Interviewer: The target is a DUF488 domain-containing protein from Chloroflexales: MAGERLPRGTTMIWTIYTIGYAGWASAALRDHVLALGAALVDVRIAPTSKSPQWRKEALAALMGAAYRHLPTLGNRNAFTGGPVALNDPERALPPIAALLECGPVVLLCGCADPQRCHRSVAAAFLAERLGAEVEHILAPERTNRPSEQLRLPGWE

The starting nanobody is: QVQLVESGGGLVQAGGSLRLSCAASGFTSSTHSIAWFRRAPGKEREFVAAIRGPGGPAFYTDSVKGRFTISRDHAKNTVSLQMNSLRPEDTAVYYCATYSKSSGRLYWGQGTRVTVSA

Structure prediction before any mutation:
Amino acid sequence: MAGERLPRGTTMIWTIYTIGYAGWASAALRDHVLALGAALVDVRIAPTSKSPQWRKEALAALMGAAYRHLPTLGNRNAFTGGPVALNDPERALPPIAALLECGPVVLLCGCADPQRCHRSVAAAFLAERLGAEVEHILAPERTNRPSEQLRLPGWE
Amino acid sequence: QVQLVESGGGLVQAGGSLRLSCAASGFTSSTHSIAWFRRAPGKEREFVAAIRGPGGPAFYTDSVKGRFTISRDHAKNTVSLQMNSLRPEDTAVYYCATYSKSSGRLYWGQGTRVTVSA
């Protein structure tokens, strides 16, 4: 509703989602994020990829104003294989809280498995500090057809 | 189970207006976003507009900004898309969609056809 704010400590529960782009088509990932009414927050310390559709500039073009890059939630050990060490997560609290006032946030990295990814560490940190729920969105299972609700007579 | 039903499509001349509705049921939370997408013949599906539940902002793709207005009636759990100043390029099947937490998937309605004649 216009004019009403939802401050922390109300009955409204903030939600932080996570997505790893492995196993996603970029258009499908966009559709999920936009259908949630969410901002996509890229938490890679370096938002590069061998696949051009996952580079920072491509994601910014795909998502427009819904895209943010927050390397402060990145993993300092992303290229070394050591334990997850978040870059500067305290500095991410104000911008994430501001985004949560408008809608949920989806944290993005590359890994398929959230349990092996710093995005789960980042999400847990944010949830504890901001009082949010966390949900991990997994890549879609392989299917041979789209949802039957998407099929209409005369449209194949 | 989540169910979405679109209505309000039809044939209209360029410059005209239509109002689409999406009736939603089977949700466990009022914070779900509901979005409109469209697919023109021979084209890929594209995002049109989204609105998060009561008090949330609305988002629009650039080509419809200022012409389309998305709104939500929380009490009836419906989302509407008021489409003004329609153009032939708005011709498409319009779908509503939402994310289902229980399945981890997007659910799509059956769609409602909008045809804008020159």

Numbering runs sequentially along each chain, not by an antibody scheme. Where do the two meet?

Designer: Mainly around the target's helical stretch from Asp31 to Leu36. The binder's Ser33 hydrogen-bonds to the Leu36 backbone, its Arg45 forms a salt bridge with Asp31, and its Tyr99 reaches from this helix to the target's strand residues Tyr17, Glu135 and Ile137. Every structure and every effect on binding here comes from computation, not experiment.

Interviewer: What does Ser33→Phe + Gly55→Phe + Lys101→Tyr do?

Designer: The modelled interface deteriorates sharply. With a mutation in each CDR, the variant gives up the serine beside target Leu36 and the lysine paired with target Glu133, while Gly55 has no lasting contact to lose. No reliable binding arrangement emerges, and the loss cannot be assigned to one mutation.

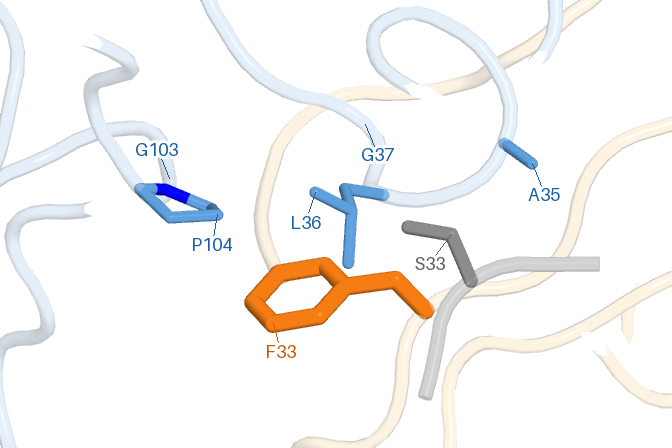
Ser33→Phe near target Ala35, Leu36 and Gly37, with the old side chain gray, the new one orange and target residues blue. Here and below, any dashes link polar atoms that lie close in one sampled model; only those that persist from model to model count as bonds in the text.

Interviewer: And Ala50→Val, in CDR2?

Designer: It is predicted to bind much more tightly. Alanine only grazes target Leu34, whereas valine rests against target Gly37. Glycine leaves its backbone accessible, and valine's extra methyl groups plausibly fill the space over it. This variant becomes the template, the design on which further mutations are made.

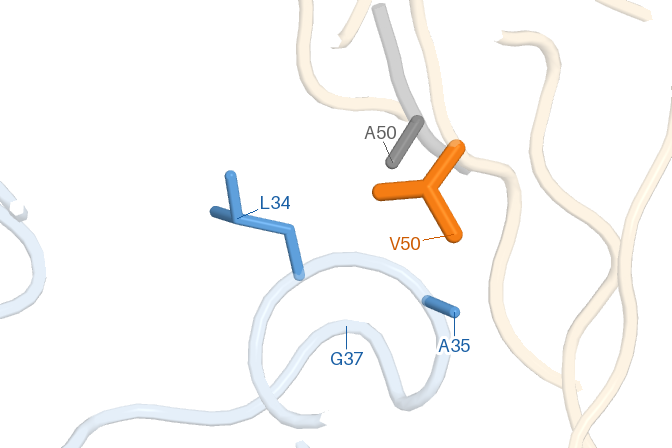
Ala50→Val beside target Leu34, Ala35 and Gly37.

Interviewer: What about Ser33→Thr + Val50→Ala + Arg52→Met?

Designer: That combination is predicted to be very damaging. Threonine keeps the hydrogen bond to target Leu36 but lacks the one serine makes to target Ala35 in the template. Methionine, like arginine, lies against target Gly103 and Pro104. The binder shifts, and alanine loses the contact with target Gly37. Undoing the valine is a likely contributor, though the effects are not separated.

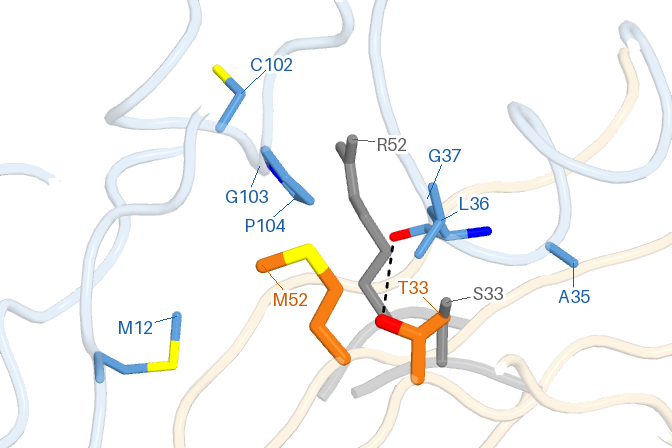
Arg52→Met and Ser33→Thr with target Ala35, Leu36, Gly103 and Pro104.

Interviewer: How does Pro57→Trp fare in CDR2?

Designer: It is less likely to bind, by the model. Proline just brushes target Cys102, while tryptophan reaches target Glu4 and Arg5, and the binder moves so that its Pro54 meets target Met12. These added contacts do not explain the decline.

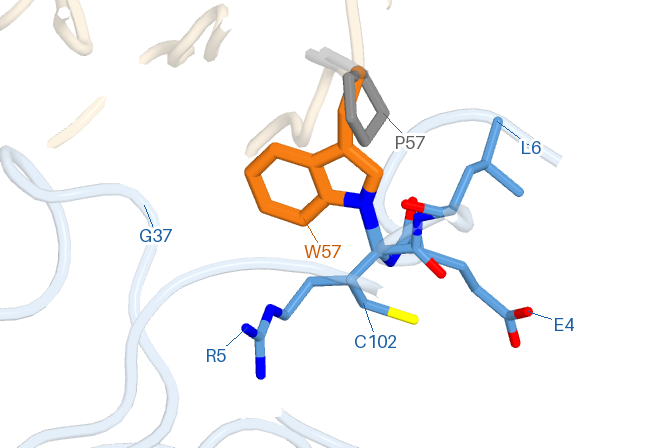
Pro57→Trp with target Glu4, Arg5 and Cys102.

Interviewer: What happens with Arg52→Met + Gly104→Lys + Leu106→Trp?

Designer: Predicted binding is far weaker, and the binder cannot be placed with confidence. In the template's CDR3, Gly104 skims target Ile137, and Leu106 nestles against target Asp31, His32 and Ala35. Larger residues might crowd these spots, but the Arg52 mutation could also contribute.

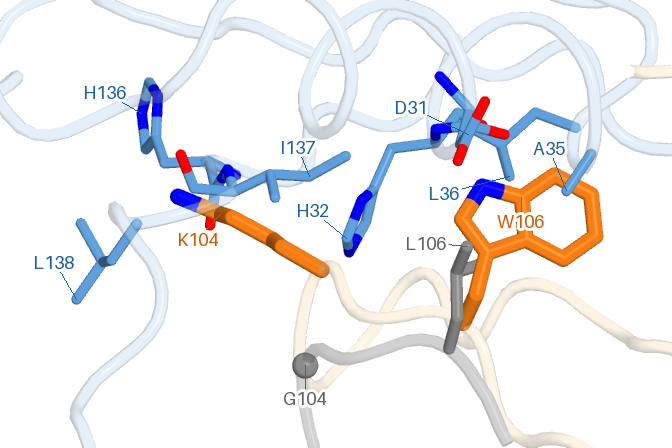
Leu106→Trp and Gly104→Lys, laid onto the template's pose, near target Asp31, His32, Ala35 and Ile137.

Interviewer: And Lys101→Tyr by itself?

Designer: The modelled interface deteriorates greatly. The template's lysine lies along target Glu135. Tyrosine instead touches and hydrogen-bonds to target Tyr17, the binder shifts, and its Tyr99 loses both its packing and its hydrogen bond with Glu135. The new interaction seems to come at the expense of a more valuable one.

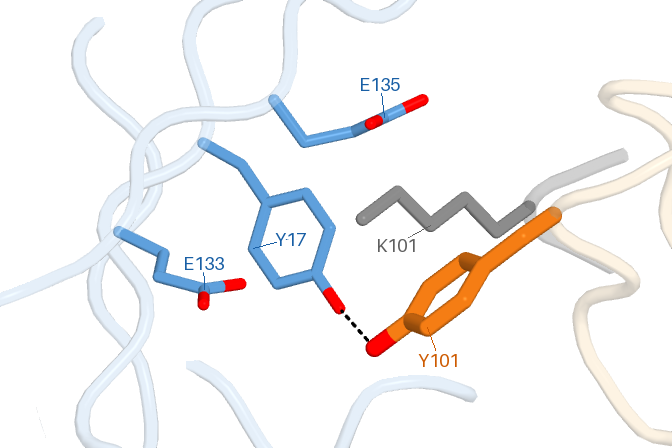
Lys101→Tyr with target Tyr17, Glu133 and Glu135.

Interviewer: How does Lys101→Arg compare with the template?

Designer: It is predicted to be tolerated, with essentially no change. Arginine stays against target Glu135 and adds a salt bridge to it as the binder repositions. A long, positive side chain appears to suit this acidic patch, but the bridge brings no clear gain, so the template keeps lysine.

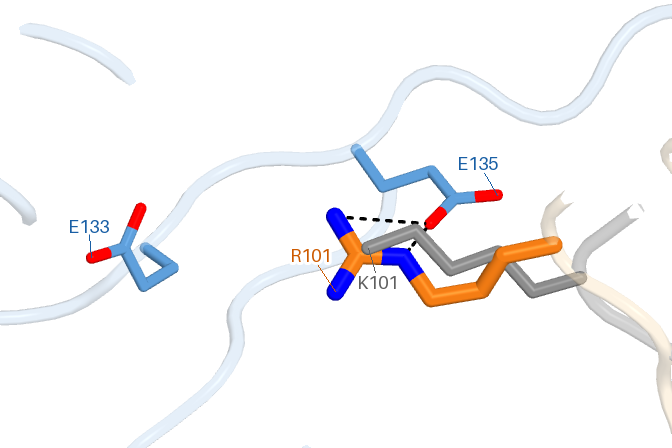
Lys101→Arg beside target Glu133 and Glu135.

Interviewer: What does Leu106→Phe do?

Designer: The model makes binding much less likely. Leucine's fit against target Asp31, His32 and Ala35 gives way to an uncertain placement of the whole binder. Both side chains are hydrophobic, so shape probably matters: a rigid ring may not fit the helix as branched leucine does.

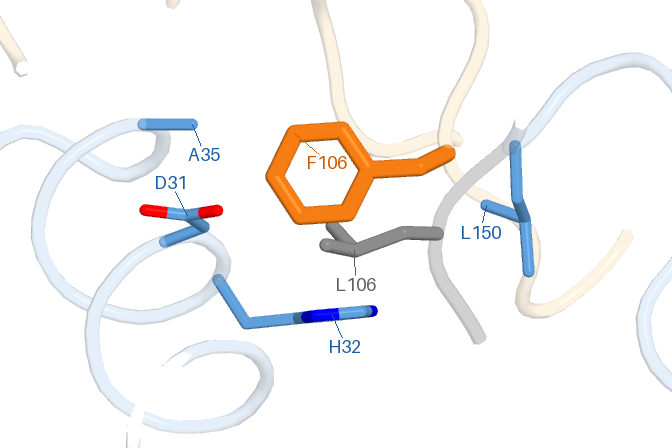
Leu106→Phe with target Asp31, His32 and Ala35.

Interviewer: And Ser33→Trp, in CDR1?

Designer: It is predicted to be severely damaging, leaving no dependable model of the complex. Serine sits close enough to hydrogen-bond to the backbone of target Ala35 and Leu36. Tryptophan lacks that hydroxyl and probably needs more room than is available.

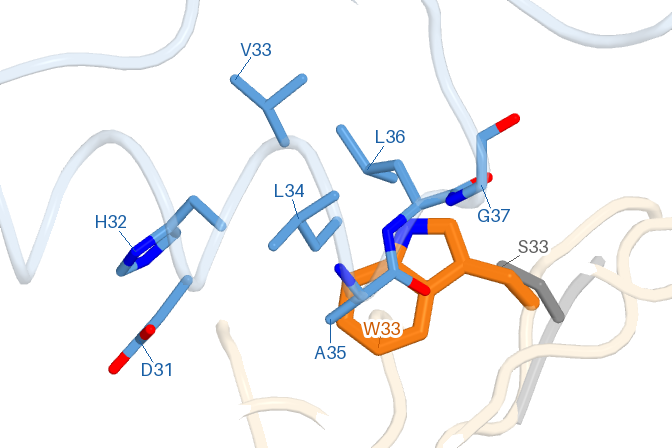
Ser33→Trp, laid onto the template's pose, by target Leu34, Ala35, Leu36 and Gly37.

Interviewer: What about Val50→Glu?

Designer: This variant is expected to bind far more weakly. Valine covers target Gly37, whereas with glutamate no convincing arrangement appears. A likely reason is the cost of burying a negative charge against backbone without a compensating partner.

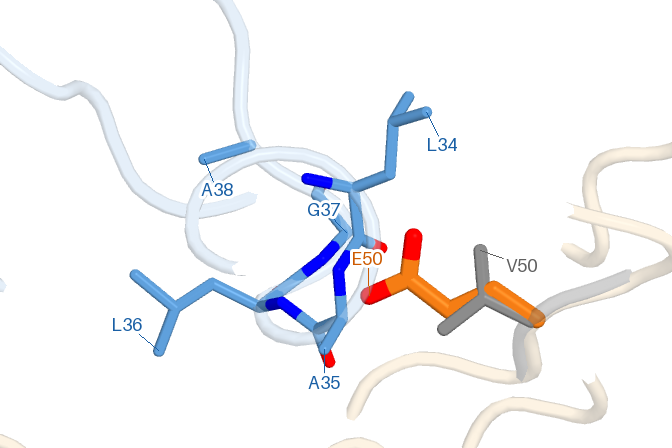
Val50→Glu, laid onto the template's pose, near target Leu34, Gly37 and Ala38.

Interviewer: How about Arg52→Phe + Pro57→Phe + Leu106→Gln?

Designer: The modelled interface deteriorates badly, and the new contacts cannot be read reliably. Two rings enter CDR2 where it faces target Cys102 to Pro104, and a polar amide replaces the leucine against the target helix. Any of these could be responsible.

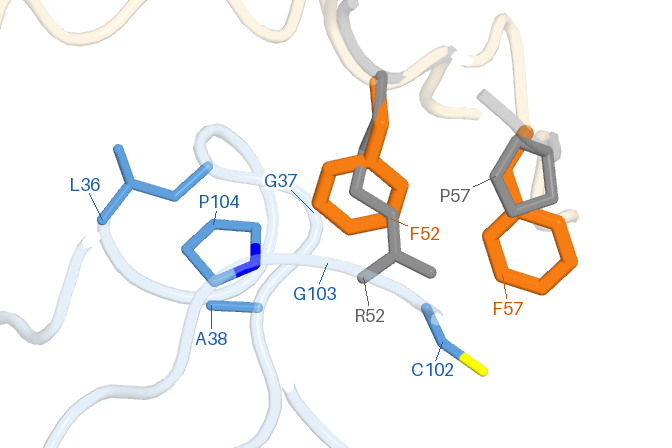
Arg52→Phe and Pro57→Phe, laid onto the template's pose, near target Cys102, Gly103 and Pro104.

Interviewer: What does Ser33→Phe do alone?

Designer: It is much less likely to bind, by the model. The ring touches target Ala35 and Leu36, but the hydrogen bonds to their backbone vanish. The binder also shifts, taking its Val50 off target Gly37. As with tryptophan, bulk here seems to prevent a close approach.

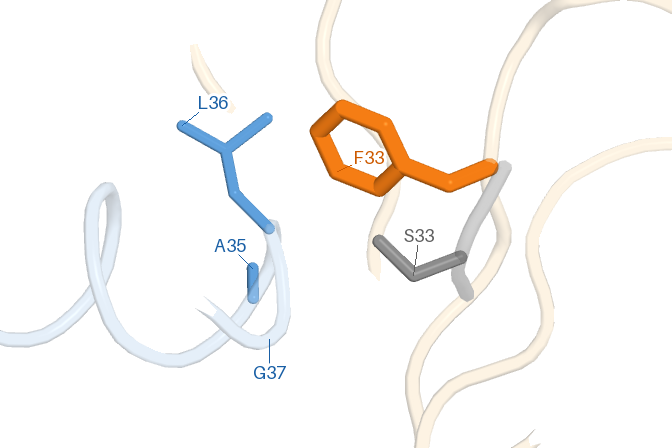
Ser33→Phe with target Ala35, Leu36 and Gly37.

Interviewer: And Pro54→Phe, in CDR2?

Designer: The modelled interface improves. Proline has no consistent partner, while phenylalanine settles among target Leu6, Thr10, Thr11, Met12 and Ile13, plausibly burying a largely nonpolar patch. As the binder adjusts, its Ser30 meets target Pro7, its Pro57 rests on target Cys102, and its framework Arg72 forms a salt bridge with target Glu4. This is the new template.

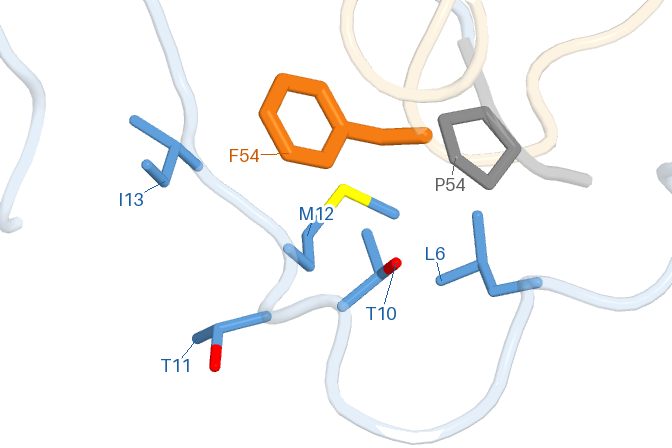
Pro54→Phe, with the old binder laid onto the new pose, among target Leu6, Thr10, Thr11, Met12 and Ile13.

Interviewer: What comes of Gly55→Arg + Pro57→Asn + Phe59→Asn?

Designer: Together, these CDR2 mutations are predicted to be advantageous, and all enter the template. Arg55 retains glycine's main-chain hydrogen bond with target Glu4, lies against target Met12 and Glu101, and hydrogen-bonds to the Glu101 backbone. Asn57 trades proline's packing for a hydrogen bond to the backbone of target Cys102, which binder Arg52 now bonds to as well. Position 59 goes from grazing target Leu34 to having no stable partner. The new bonds may explain the gain, but no single mutation can take the credit.

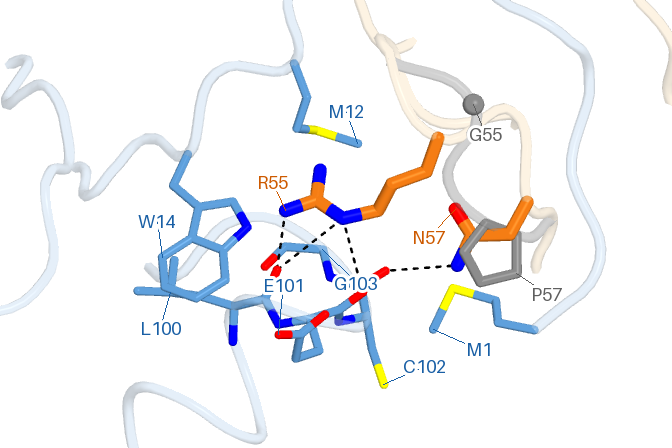
Gly55→Arg and Pro57→Asn with target Met12, Glu101 and Cys102.

Interviewer: And Asn57→Val?

Designer: It is predicted to bind more weakly. Valine's side chain cannot hydrogen-bond and hardly reaches target Cys102. In the shifted complex, binder Ser33 switches its bond from target Leu36 to Ala35, and binder Arg52 leaves target Gly37 for Gly103 and Pro104. This suggests that asparagine helps hold the loop in place, and it stays.

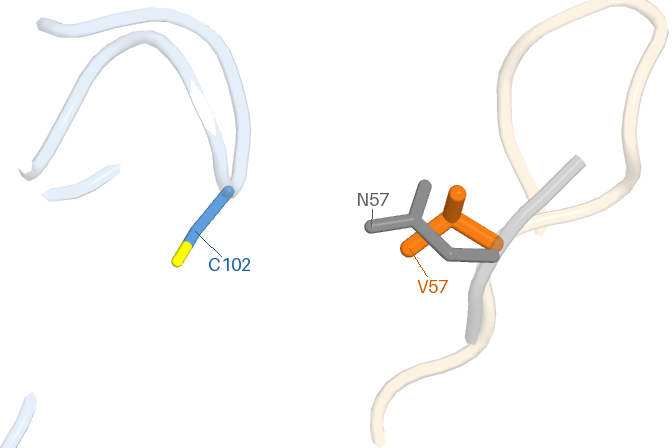
Asn57→Val, with the old binder laid onto the new pose, beside target Cys102.

Interviewer: Which design is best overall?

Designer: The one carrying Ala50→Val + Pro54→Phe + Gly55→Arg + Pro57→Asn + Phe59→Asn. Its interface is modelled with confidence, and it is predicted to bind much more tightly than the starting nanobody: QVQLVESGGGLVQAGGSLRLSCAASGFTSSTHSIAWFRRAPGKEREFVAVIRGFRGNANYTDSVKGRFTISRDHAKNTVSLQMNSLRPEDTAVYYCATYSKSSGRLYWGQGTRVTVSA

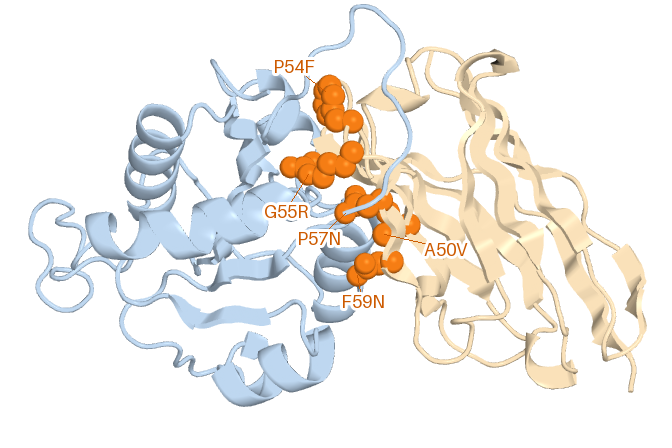
The final complex, with the target pale blue, the binder pale orange and side chains that differ from the start as orange spheres.

Interviewer: So what does this target want from a binder?

Designer: Around the target's helix and Gly37, the predictions favor a close fit from modest side chains: a hydrogen-bonding serine at binder position 33, valine at 50 and leucine at 106, with Arg45 pairing with target Asp31. At the strands, they favor keeping binder Tyr99 on target Glu135, with lysine or arginine at 101. In CDR2, they favor an aromatic ring at 54 for the patch around target Met12, and hydrogen-bond donors for exposed target backbone: Asn57 and, less certainly, Arg52 and Arg55. They disfavor rings at 33 and 106, tyrosine at 101, glutamate at 50, and tryptophan or valine at 57.